# Substitutions in an antibody Fv against DsrE

The target is sulfur reduction protein DsrE.

Target sequence: MGIVISTNDAETAWNALRLANYSIAENDTVSIFLLGKGVELSNISNNEFDIKSELNDFIDKGGNILACGTCMRSRKMEGSKTCPISSLSDLYIMIRANEKILTF

Starting Fv, numbered sequentially along each chain: VH: QITLKESGPTLVKPTQTLTLTCSFSGFSFNNSSIGIGWIRQPPGKALEWLALIFPGNGKTHTTSLKTRLTISKDTSKNQVVLTMTNMDPVDTATYYCARTDFDKSSDDPDKEIWGQGTTVTVSS VL: ELVLTQPPSVSAAPGQKVTISCSGSSSKVEGLGFSWYQQLPGTAPKLLIYDNNKRASGIPDRFSGSKSGTSATLGITGLQTGDEADYYCGTFDKKLFQFVFGGGTELTVL

A model of the two together, with the target as the first chain:
Amino acid sequence: MGIVISTNDAETAWNALRLANYSIAENDTVSIFLLGKGVELSNISNNEFDIKSELNDFIDKGGNILACGTCMRSRKMEGSKTCPISSLSDLYIMIRANEKILTF
Amino acid sequence: QITLKESGPTLVKPTQTLTLTCSFSGFSFNNSSIGIGWIRQPPGKALEWLALIFPGNGKTHTTSLKTRLTISKDTSKNQVVLTMTNMDPVDTATYYCARTDFDKSSDDPDKEIWGQGTTVTVSS
Amino acid sequence: ELVLTQPPSVSAAPGQKVTISCSGSSSKVEGLGFSWYQQLPGTAPKLLIYDNNKRASGIPDRFSGSKSGTSATLGITGLQTGDEADYYCGTFDKKLFQFVFGGGTELTVL
């Protein structure tokens, strides 16, 4: 299962992560690609929608997260885990490599 | 250390179905950029790519054999399985499985790792 | 369908340089990354070069790769008798989502 998160709406991102964690518990392999506003995922957690908790659970369960490097640079976001060569070609491969693709 | 090992029958009769298992270790099959594929080589002939599967269950097969090939995974056993129907003497070959990292930005020192191969003879 | 054409055989003396070509049947190969494999007698293939010019881990720098237009080239300098092997090019066709090997080249070190 591949999940593309392209929004910075906290409720939407939180539900995407809840589905991701549930799908891992059902023995699916889940990868998340952060695109556009979605690269802000770690910065939009709040008390009502605890994205940080769901994200930590996803990582602890062995979930895989990739981020659009161009989208990170345009927001002046930094980190050792940025995808500096992330492109539409990489996203296209991920889409073909997963049987199911969901977008949020 | 990443390793892959092919297993299955060494002799198959014409028309039978071949089932080969790729057992791997040294990595988890959960990275969406990692694929496990199958390649064969008839004696004295060129390599022929057969099929590829990803952890997200994306699959692809060589066009000429698509109707005869099935590829599947069992993540709990660290295995990938190739099934080939209606075997013929021309399908006699050494069969390899291989792990490939498709992420161009990866510093993976194990970019592509092959198994040792298993020889399958198709004969009456 | 994409076809990769290699010369059937090449030969050179120890210490010399040799090149092995890989020609694509279609201009779409101009945007693809090429790989090169060495197959020593009786062994499984081993990756030498990927993404046109990147050496796999543990491959000495006397092996090199390049690409120009629809053709890829493997270069081997300082030839050794242990380099006597079959060499294959390959590329992943992103549109078909399929891999293709060339027909292979037998290198003889005389």
């Amino acid at each position: 299962m591949g999940i593309v998160i392209s929004t910075n709406d906290a409720e939407t991102a939180w539900n995407a992560l809840r589905l991701a964690n549930y799908s891992i518990a059902e023995n699916d392999t889940v990868s998340i690609f952060l695109l556009g506003k979605g690269v802000e995922l770690s910065n939009i957690s709040n008390n009502e929608f605890d994205i940080k908790s769901e994200l930590n659970d996803f990582i602890d369960k062995g979930g895989n997260i990739l981020a659009c490097g161009t989208c990170m640079r345009s927001r002046k976001m930094e980190g050792s885990k940025t995808c500096p060569i992330s492109s539409l070609s990489d996203l296209y491969i991920m889409i073909r490599a997963n049987e199911k693709i969901l977008t949020f | 250390q990443i390793t892959l090992k092919e297993s299955g029958p060494t002799l198959v009769k014409p028309t039978q179905t071949l089932t080969l298992t790729c057992s791997f270790s040294g990595f988890s099959f959960n990275n969406s950029s990692i694929g496990i594929g199958w390649i064969r080589q008839p004696p004295g002939k060129a390599l022929e790519w057969l099929a590829l599967i990803f952890p997200g269950n994306g699959k692809t097969h060589t066009t000429s054999l698509k109707t005869r090939l099935t590829i599947s995974k069992d993540t709990s056993k660290n295995q990938v399985v190739l099934t080939m129907t209606n075997m013929d003497p021309v399908d006699t070959a050494t069969y390899y499985c291989a792990r490939t990292d498709f992420d161009k930005s990866s510093d993976d020192p194990d970019k592509e790792i092959w198994g040792q191969g298993t020889t399958v003879t198709v004969s009456s | 369908e994409l076809v990769l054409t290699q010369p059937p055989s090449v030969s050179a003396a120890p210490g010399q340089k040799v090149t092995i070509s890989c020609s694509g049947s279609s201009s779409k190969v101009e945007g693809l990354g090429f790989s090169w494999y060495q197959q020593l007698p009786g062994t499984a293939p081993k990756l030498l070069i990927y993404d046109n010019n990147k050496r796999a881990s543990g491959i000495p720098d006397r092996f090199s790769g390049s690409k120009s237009g629809t053709s890829a080239t493997l270069g081997i300098t300082g030839l050794q008798t242990g380099d006597e092997a079959d060499y294959y090019c390959g590329t992943f066709d992103k549109k078909l989502f399929q891999f293709v090997f060339g027909g292979g080249t037998e290198l003889t070190v005389l």

All the structures and binding effects described here come from computation rather than experiment.

## CDR-H2 and CDR-L3

The first variant, VH G56K in CDR-H2, scores far below the starting sequence. The glycine makes a backbone-to-backbone hydrogen bond with target E99, whereas with lysine the Fv cannot be placed reliably. Such a close approach of the main chains probably leaves little room for a side chain.

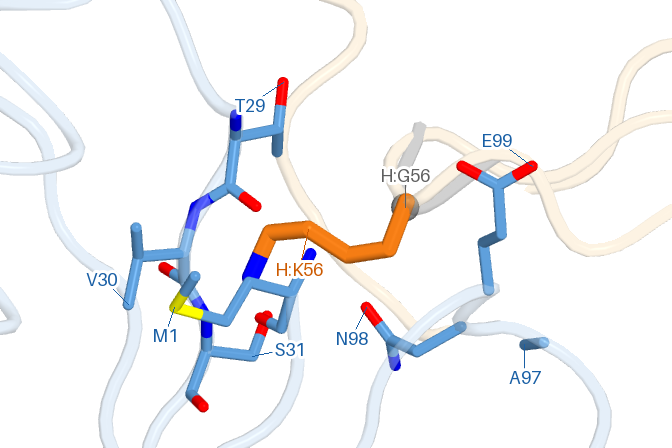
VH G56K is overlaid on the parent's pose, with the old residue in gray, the new one in orange and target residues, including T29, A97 and E99, in blue. Throughout, dashed lines are the polar contacts of just the one model drawn; the text goes by what most predictions agree on, which may be fewer bonds.

Next door, VH P55N leaves predicted affinity about where it was. The proline rests against target T29 and hydrogen-bonds to it through the backbone, while asparagine only grazes it. A new hydrogen bond from VH S32 to target N98 may offset that loss. The parent sequence keeps its proline.

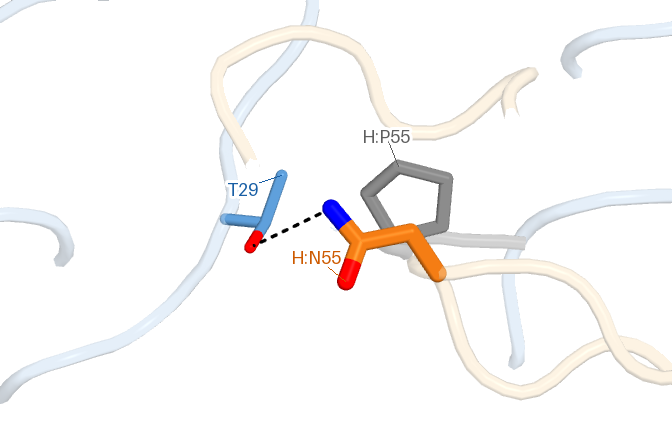
VH P55N is shown beside target T29.

With VH G56Y, the modelled interaction gets much weaker. The glycine's backbone pairing with target E99 gives way to an uncertain binding arrangement, suggesting that a neutral ring is as hard to accommodate as a charged chain.

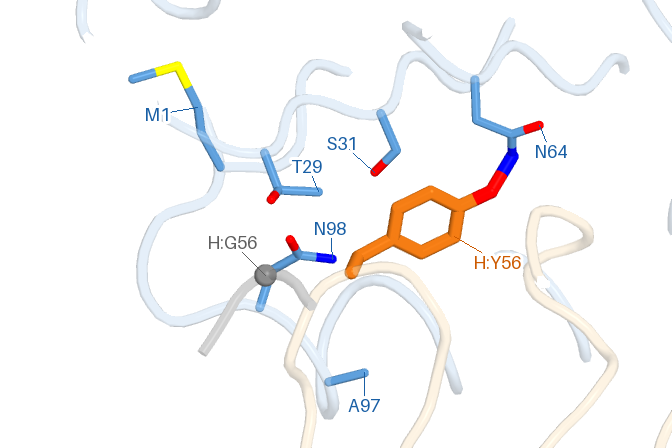
VH G56Y appears with target residues including T29, S31, A97 and N98.

In CDR-L3, VL K94Q is predicted to be harmless but brings no gain, and it is not kept. The lysine hydrogen-bonds to target S89, while glutamine merely brushes S89, Y92, I93 and R96. Neither that bond nor the positive charge seems to contribute much.

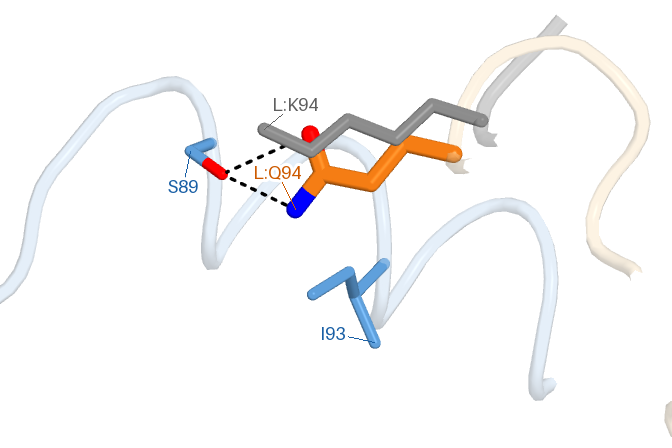
VL K94Q is drawn with target S89 and I93.

The calculation disfavors VH G58M. This CDR-H2 glycine pairs its backbone with that of target A97, and the methionine variant has no dependable placement. An added side chain may crowd the target or change the shape of the loop.

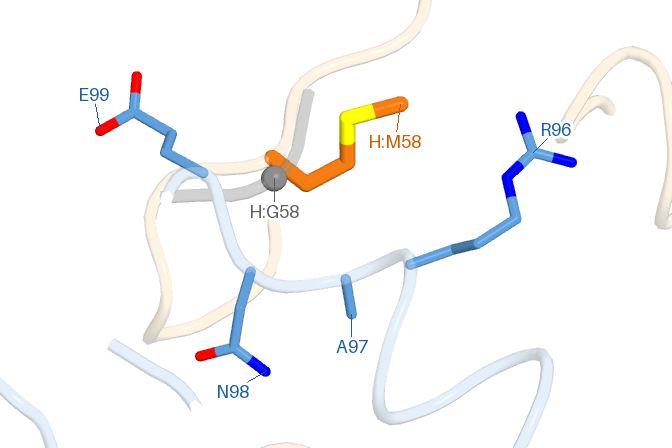
VH G58M is shown near target R96, A97, N98 and E99.

## The VH loops around the target's D90 to A97 helix

VH S32F, in CDR-H1, scores above the parent sequence and is carried forward. Serine offers a hydrogen bond to target S31, whereas the phenyl ring lies against target S31 and L66 on the strands and D90, I93 and M94 on the helix. Burying this largely nonpolar patch is the likely source of the gain. Hydrogen bonds also appear elsewhere, from VH N30 to the backbone of target G62, and from the backbones of VL K94 and K95 to target R96.

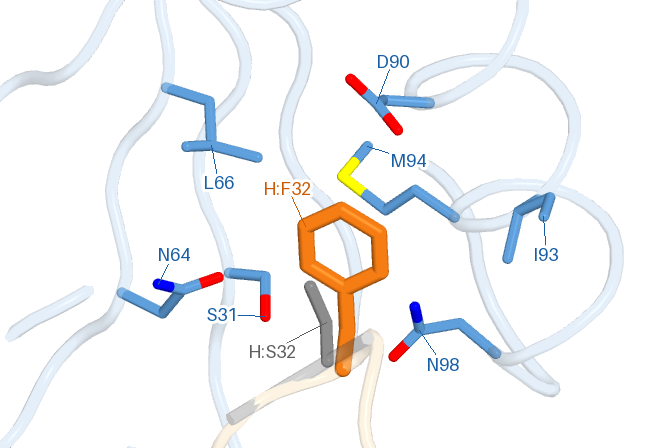
VH S32F is shown among target residues including S31, L66, D90, I93 and M94.

On this new parent sequence, VH G58Y makes predicted affinity fall sharply. Where glycine bonds to the main chain of target A97, tyrosine yields no trustworthy model of the complex. Together with the methionine result, this suggests that the position has little tolerance for bulk.

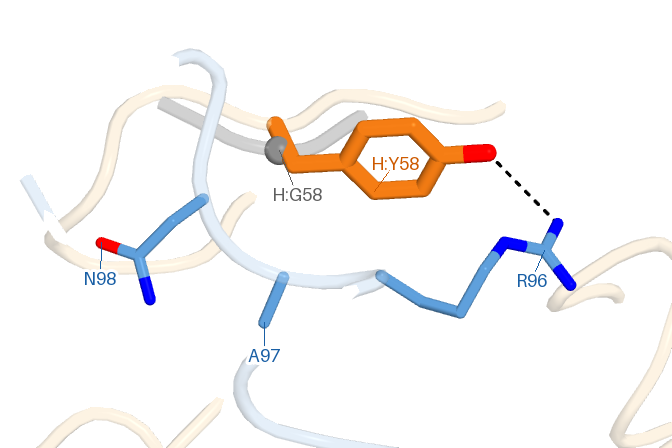
VH G58Y appears beside target R96, A97 and N98.

VH S105V, in CDR-H3, scores level with the parent sequence. The serine lightly touches target I85 and D90, and valine settles against target S86 instead. The added packing brings no evident advantage, so serine stays.

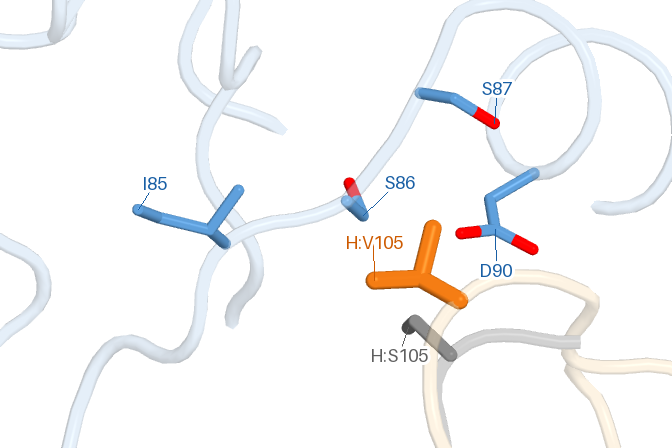
VH S105V is drawn with target I85, S86, S87 and D90.

Back in CDR-H2, VH G56R is strongly disfavored by the calculation. Arginine could in principle form a salt bridge with target E99, the glycine's backbone partner, but no convincing bound arrangement emerges. Complementary charge apparently cannot make up for losing glycine.

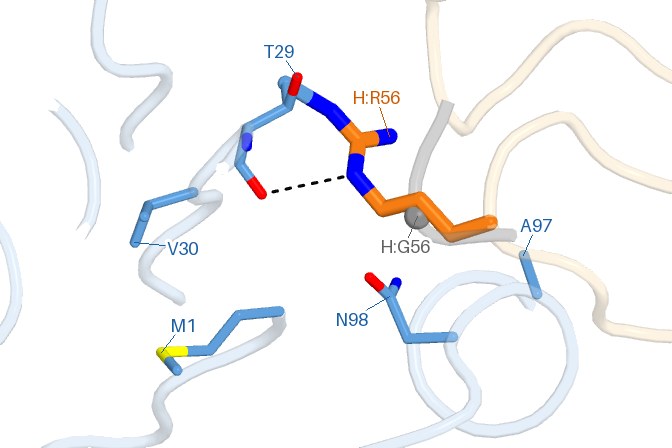
VH G56R is shown with target M1, T29, V30, A97 and N98.

## Loops facing target N64, R96 and E99

Predicted affinity rises with VH N31Y, which joins S32F in the parent sequence. The CDR-H1 asparagine hardly reaches target N64, but the tyrosine packs against it, and the backbone of VH N30 gains a hydrogen bond to the same residue. These contacts seem to outweigh what is given up: the packing of VH F32 against target S31, and the backbone bond from VL K95 to target R96.

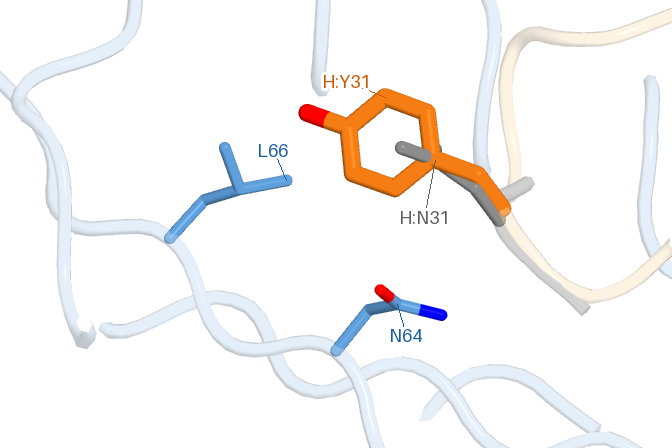
VH N31Y appears alongside target N64 and L66.

VL L96K makes no appreciable difference to predicted binding and is set aside. Leucine and lysine alike only skim target R96. This CDR-L3 side chain is probably too peripheral for a positive charge to matter, even near an arginine.

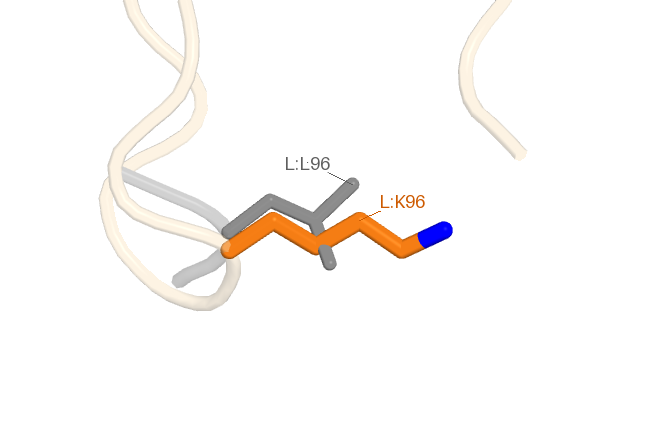
VL L96K is shown alone, with no target residue close enough to draw.

VH G56H scores far below the parent sequence. In place of the glycine's main-chain bond to target E99, there is again no well-defined complex. The added CDR-H1 packing does not appear to make this part of CDR-H2 more forgiving.

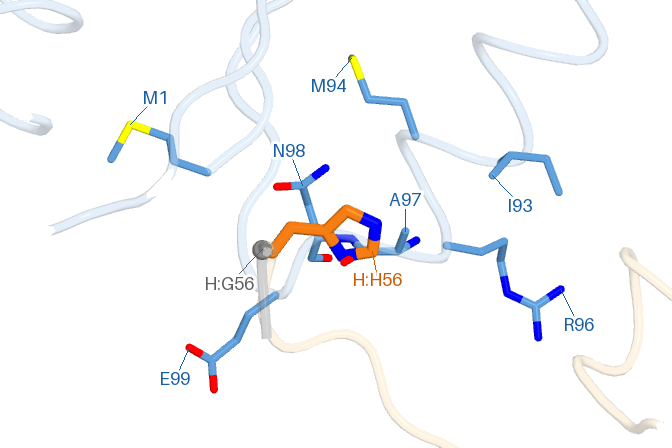
VH G56H is overlaid on the parent's pose, near target residues including A97, N98 and E99.

VH G56Y, now made with both CDR-H1 aromatics present, is predicted to be very harmful. The parent's backbone pairing with target E99 again gives way to an unreliable placement. The same result in different backgrounds points to a local requirement, perhaps for glycine's small size or its unusual range of backbone angles.

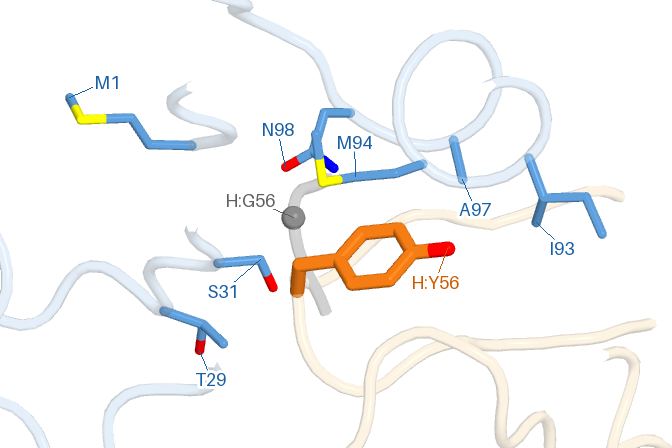
VH G56Y is drawn among target residues including T29, I93, M94, A97 and N98.

## CDR-H3 and CDR-L3 along the helix

The modelled interaction gets stronger with VH D103S, and the substitution is kept. The CDR-H3 aspartate sits close to target D90, putting like charges together, whereas serine hydrogen-bonds to D90. Replacing a repelling carboxylate with a hydroxyl donor is a plausible explanation, although this variant cannot separate the removal of charge from the new bond.

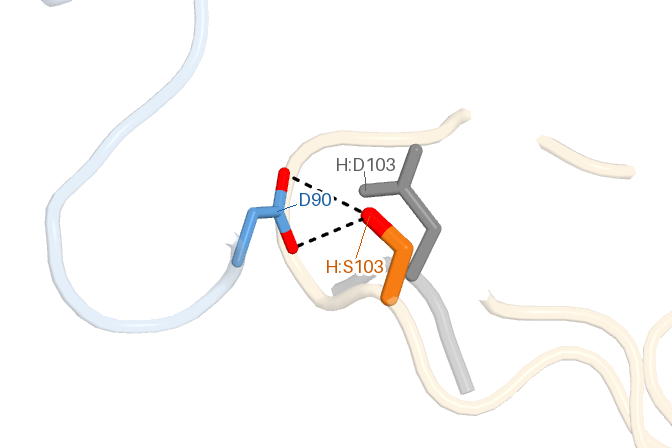
VH D103S is shown with target D90.

For VL K95H, the calculation has no clear preference, so lysine remains. Both residues make only glancing contact with target R96. As at VL positions 94 and 96, the side chain seems to count for little.

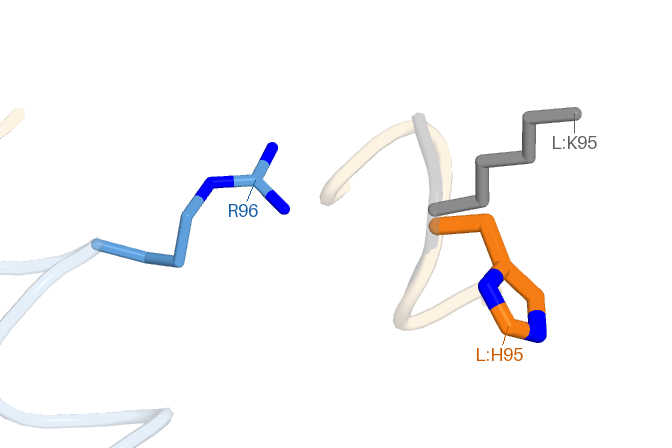
VL K95H appears next to target R96.

## CDR-H1 and CDR-H2 near target A97, G62 and T29

VH F54Y is predicted to be harmful. Both the original ring and the tyrosine lie against target A97, so the contacts do not explain the drop. One possibility is that the added hydroxyl is partly buried without a hydrogen-bonding partner.

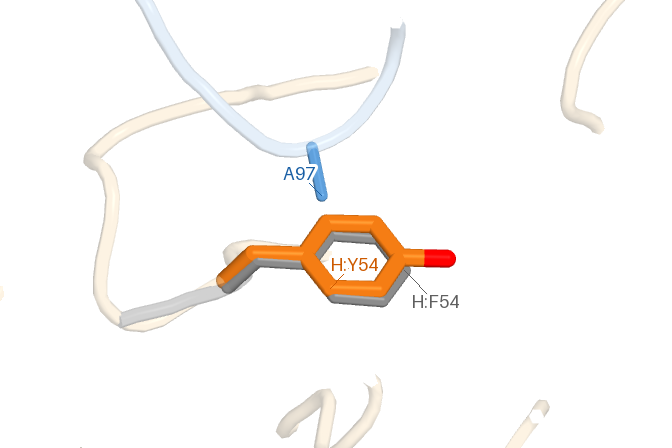
VH F54Y is drawn beside target A97.

Predicted affinity holds about steady with VH N30Q, which is not adopted. Glutamine preserves the backbone hydrogen bond to target N64 but loses the asparagine's bond to the main chain of target G62. That side-chain bond therefore looks dispensable.

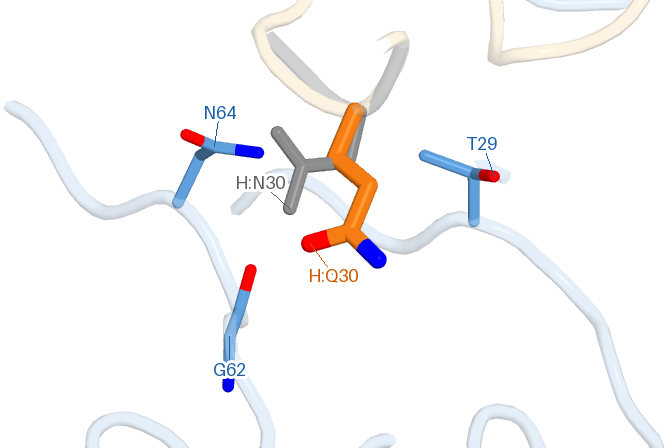
VH N30Q is shown with target T29, G62 and N64.

With VH P55H, predicted affinity falls steeply. Histidine still lies against target T29 but lacks the proline's backbone hydrogen bond to it. Asparagine also loses that bond, at no net cost in the starting background, so the loss alone is an incomplete explanation. The larger ring may fit poorly, or the compensation once offered by VH S32 may be missed.

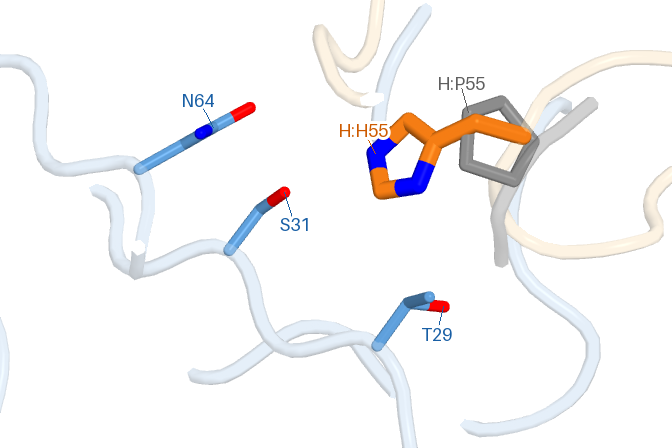
VH P55H appears with target T29, S31 and N64.

## The interface as a whole

The best design carries VH N31Y, S32F and D103S, with VL unchanged. It scores far above the starting sequence, and its interface is predicted with confidence.

Final Fv: VH: QITLKESGPTLVKPTQTLTLTCSFSGFSFNYFSIGIGWIRQPPGKALEWLALIFPGNGKTHTTSLKTRLTISKDTSKNQVVLTMTNMDPVDTATYYCARTDFSKSSDDPDKEIWGQGTTVTVSS VL: ELVLTQPPSVSAAPGQKVTISCSGSSSKVEGLGFSWYQQLPGTAPKLLIYDNNKRASGIPDRFSGSKSGTSATLGITGLQTGDEADYYCGTFDKKLFQFVFGGGTELTVL

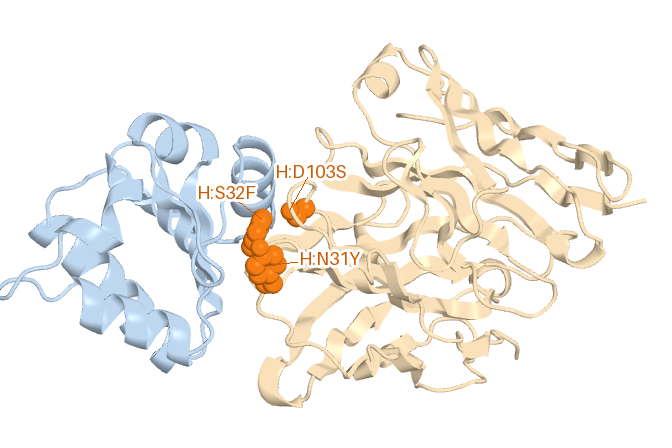
The whole final complex is shown with the target in pale blue, the Fv in pale orange and the side chains that differ from the start as orange spheres.

Against this face of DsrE, the predictions favor aromatic side chains in CDR-H1: VH F32 to cover target L66, D90, I93 and M94, and VH Y31 to lie against target N64. In CDR-H3, they prefer a small, neutral hydrogen-bond donor at VH 103 to an acid facing target D90. VH S105 also bonds to D90 in the final model, although valine is tolerated there in an earlier background.

In CDR-H2, the predictions favor preserving the close backbone fit. That means glycine at VH 56 and 58 for pairing with target E99 and A97, since every replacement tried is disfavored. They also favor phenylalanine over tyrosine at VH 54, and proline over histidine at VH 55. VH N57 packs and hydrogen-bonds with target E99, and VL F97 rests against target R96, but neither is varied, so their requirements remain open.

There is more latitude at VH 30 and VL 94 to 96, where the substitutions tried leave predicted binding about the same. The calculations chiefly favor a binder that covers the nonpolar patch, keeps negative charge away from target D90 and avoids bulk at the CDR-H2 glycines.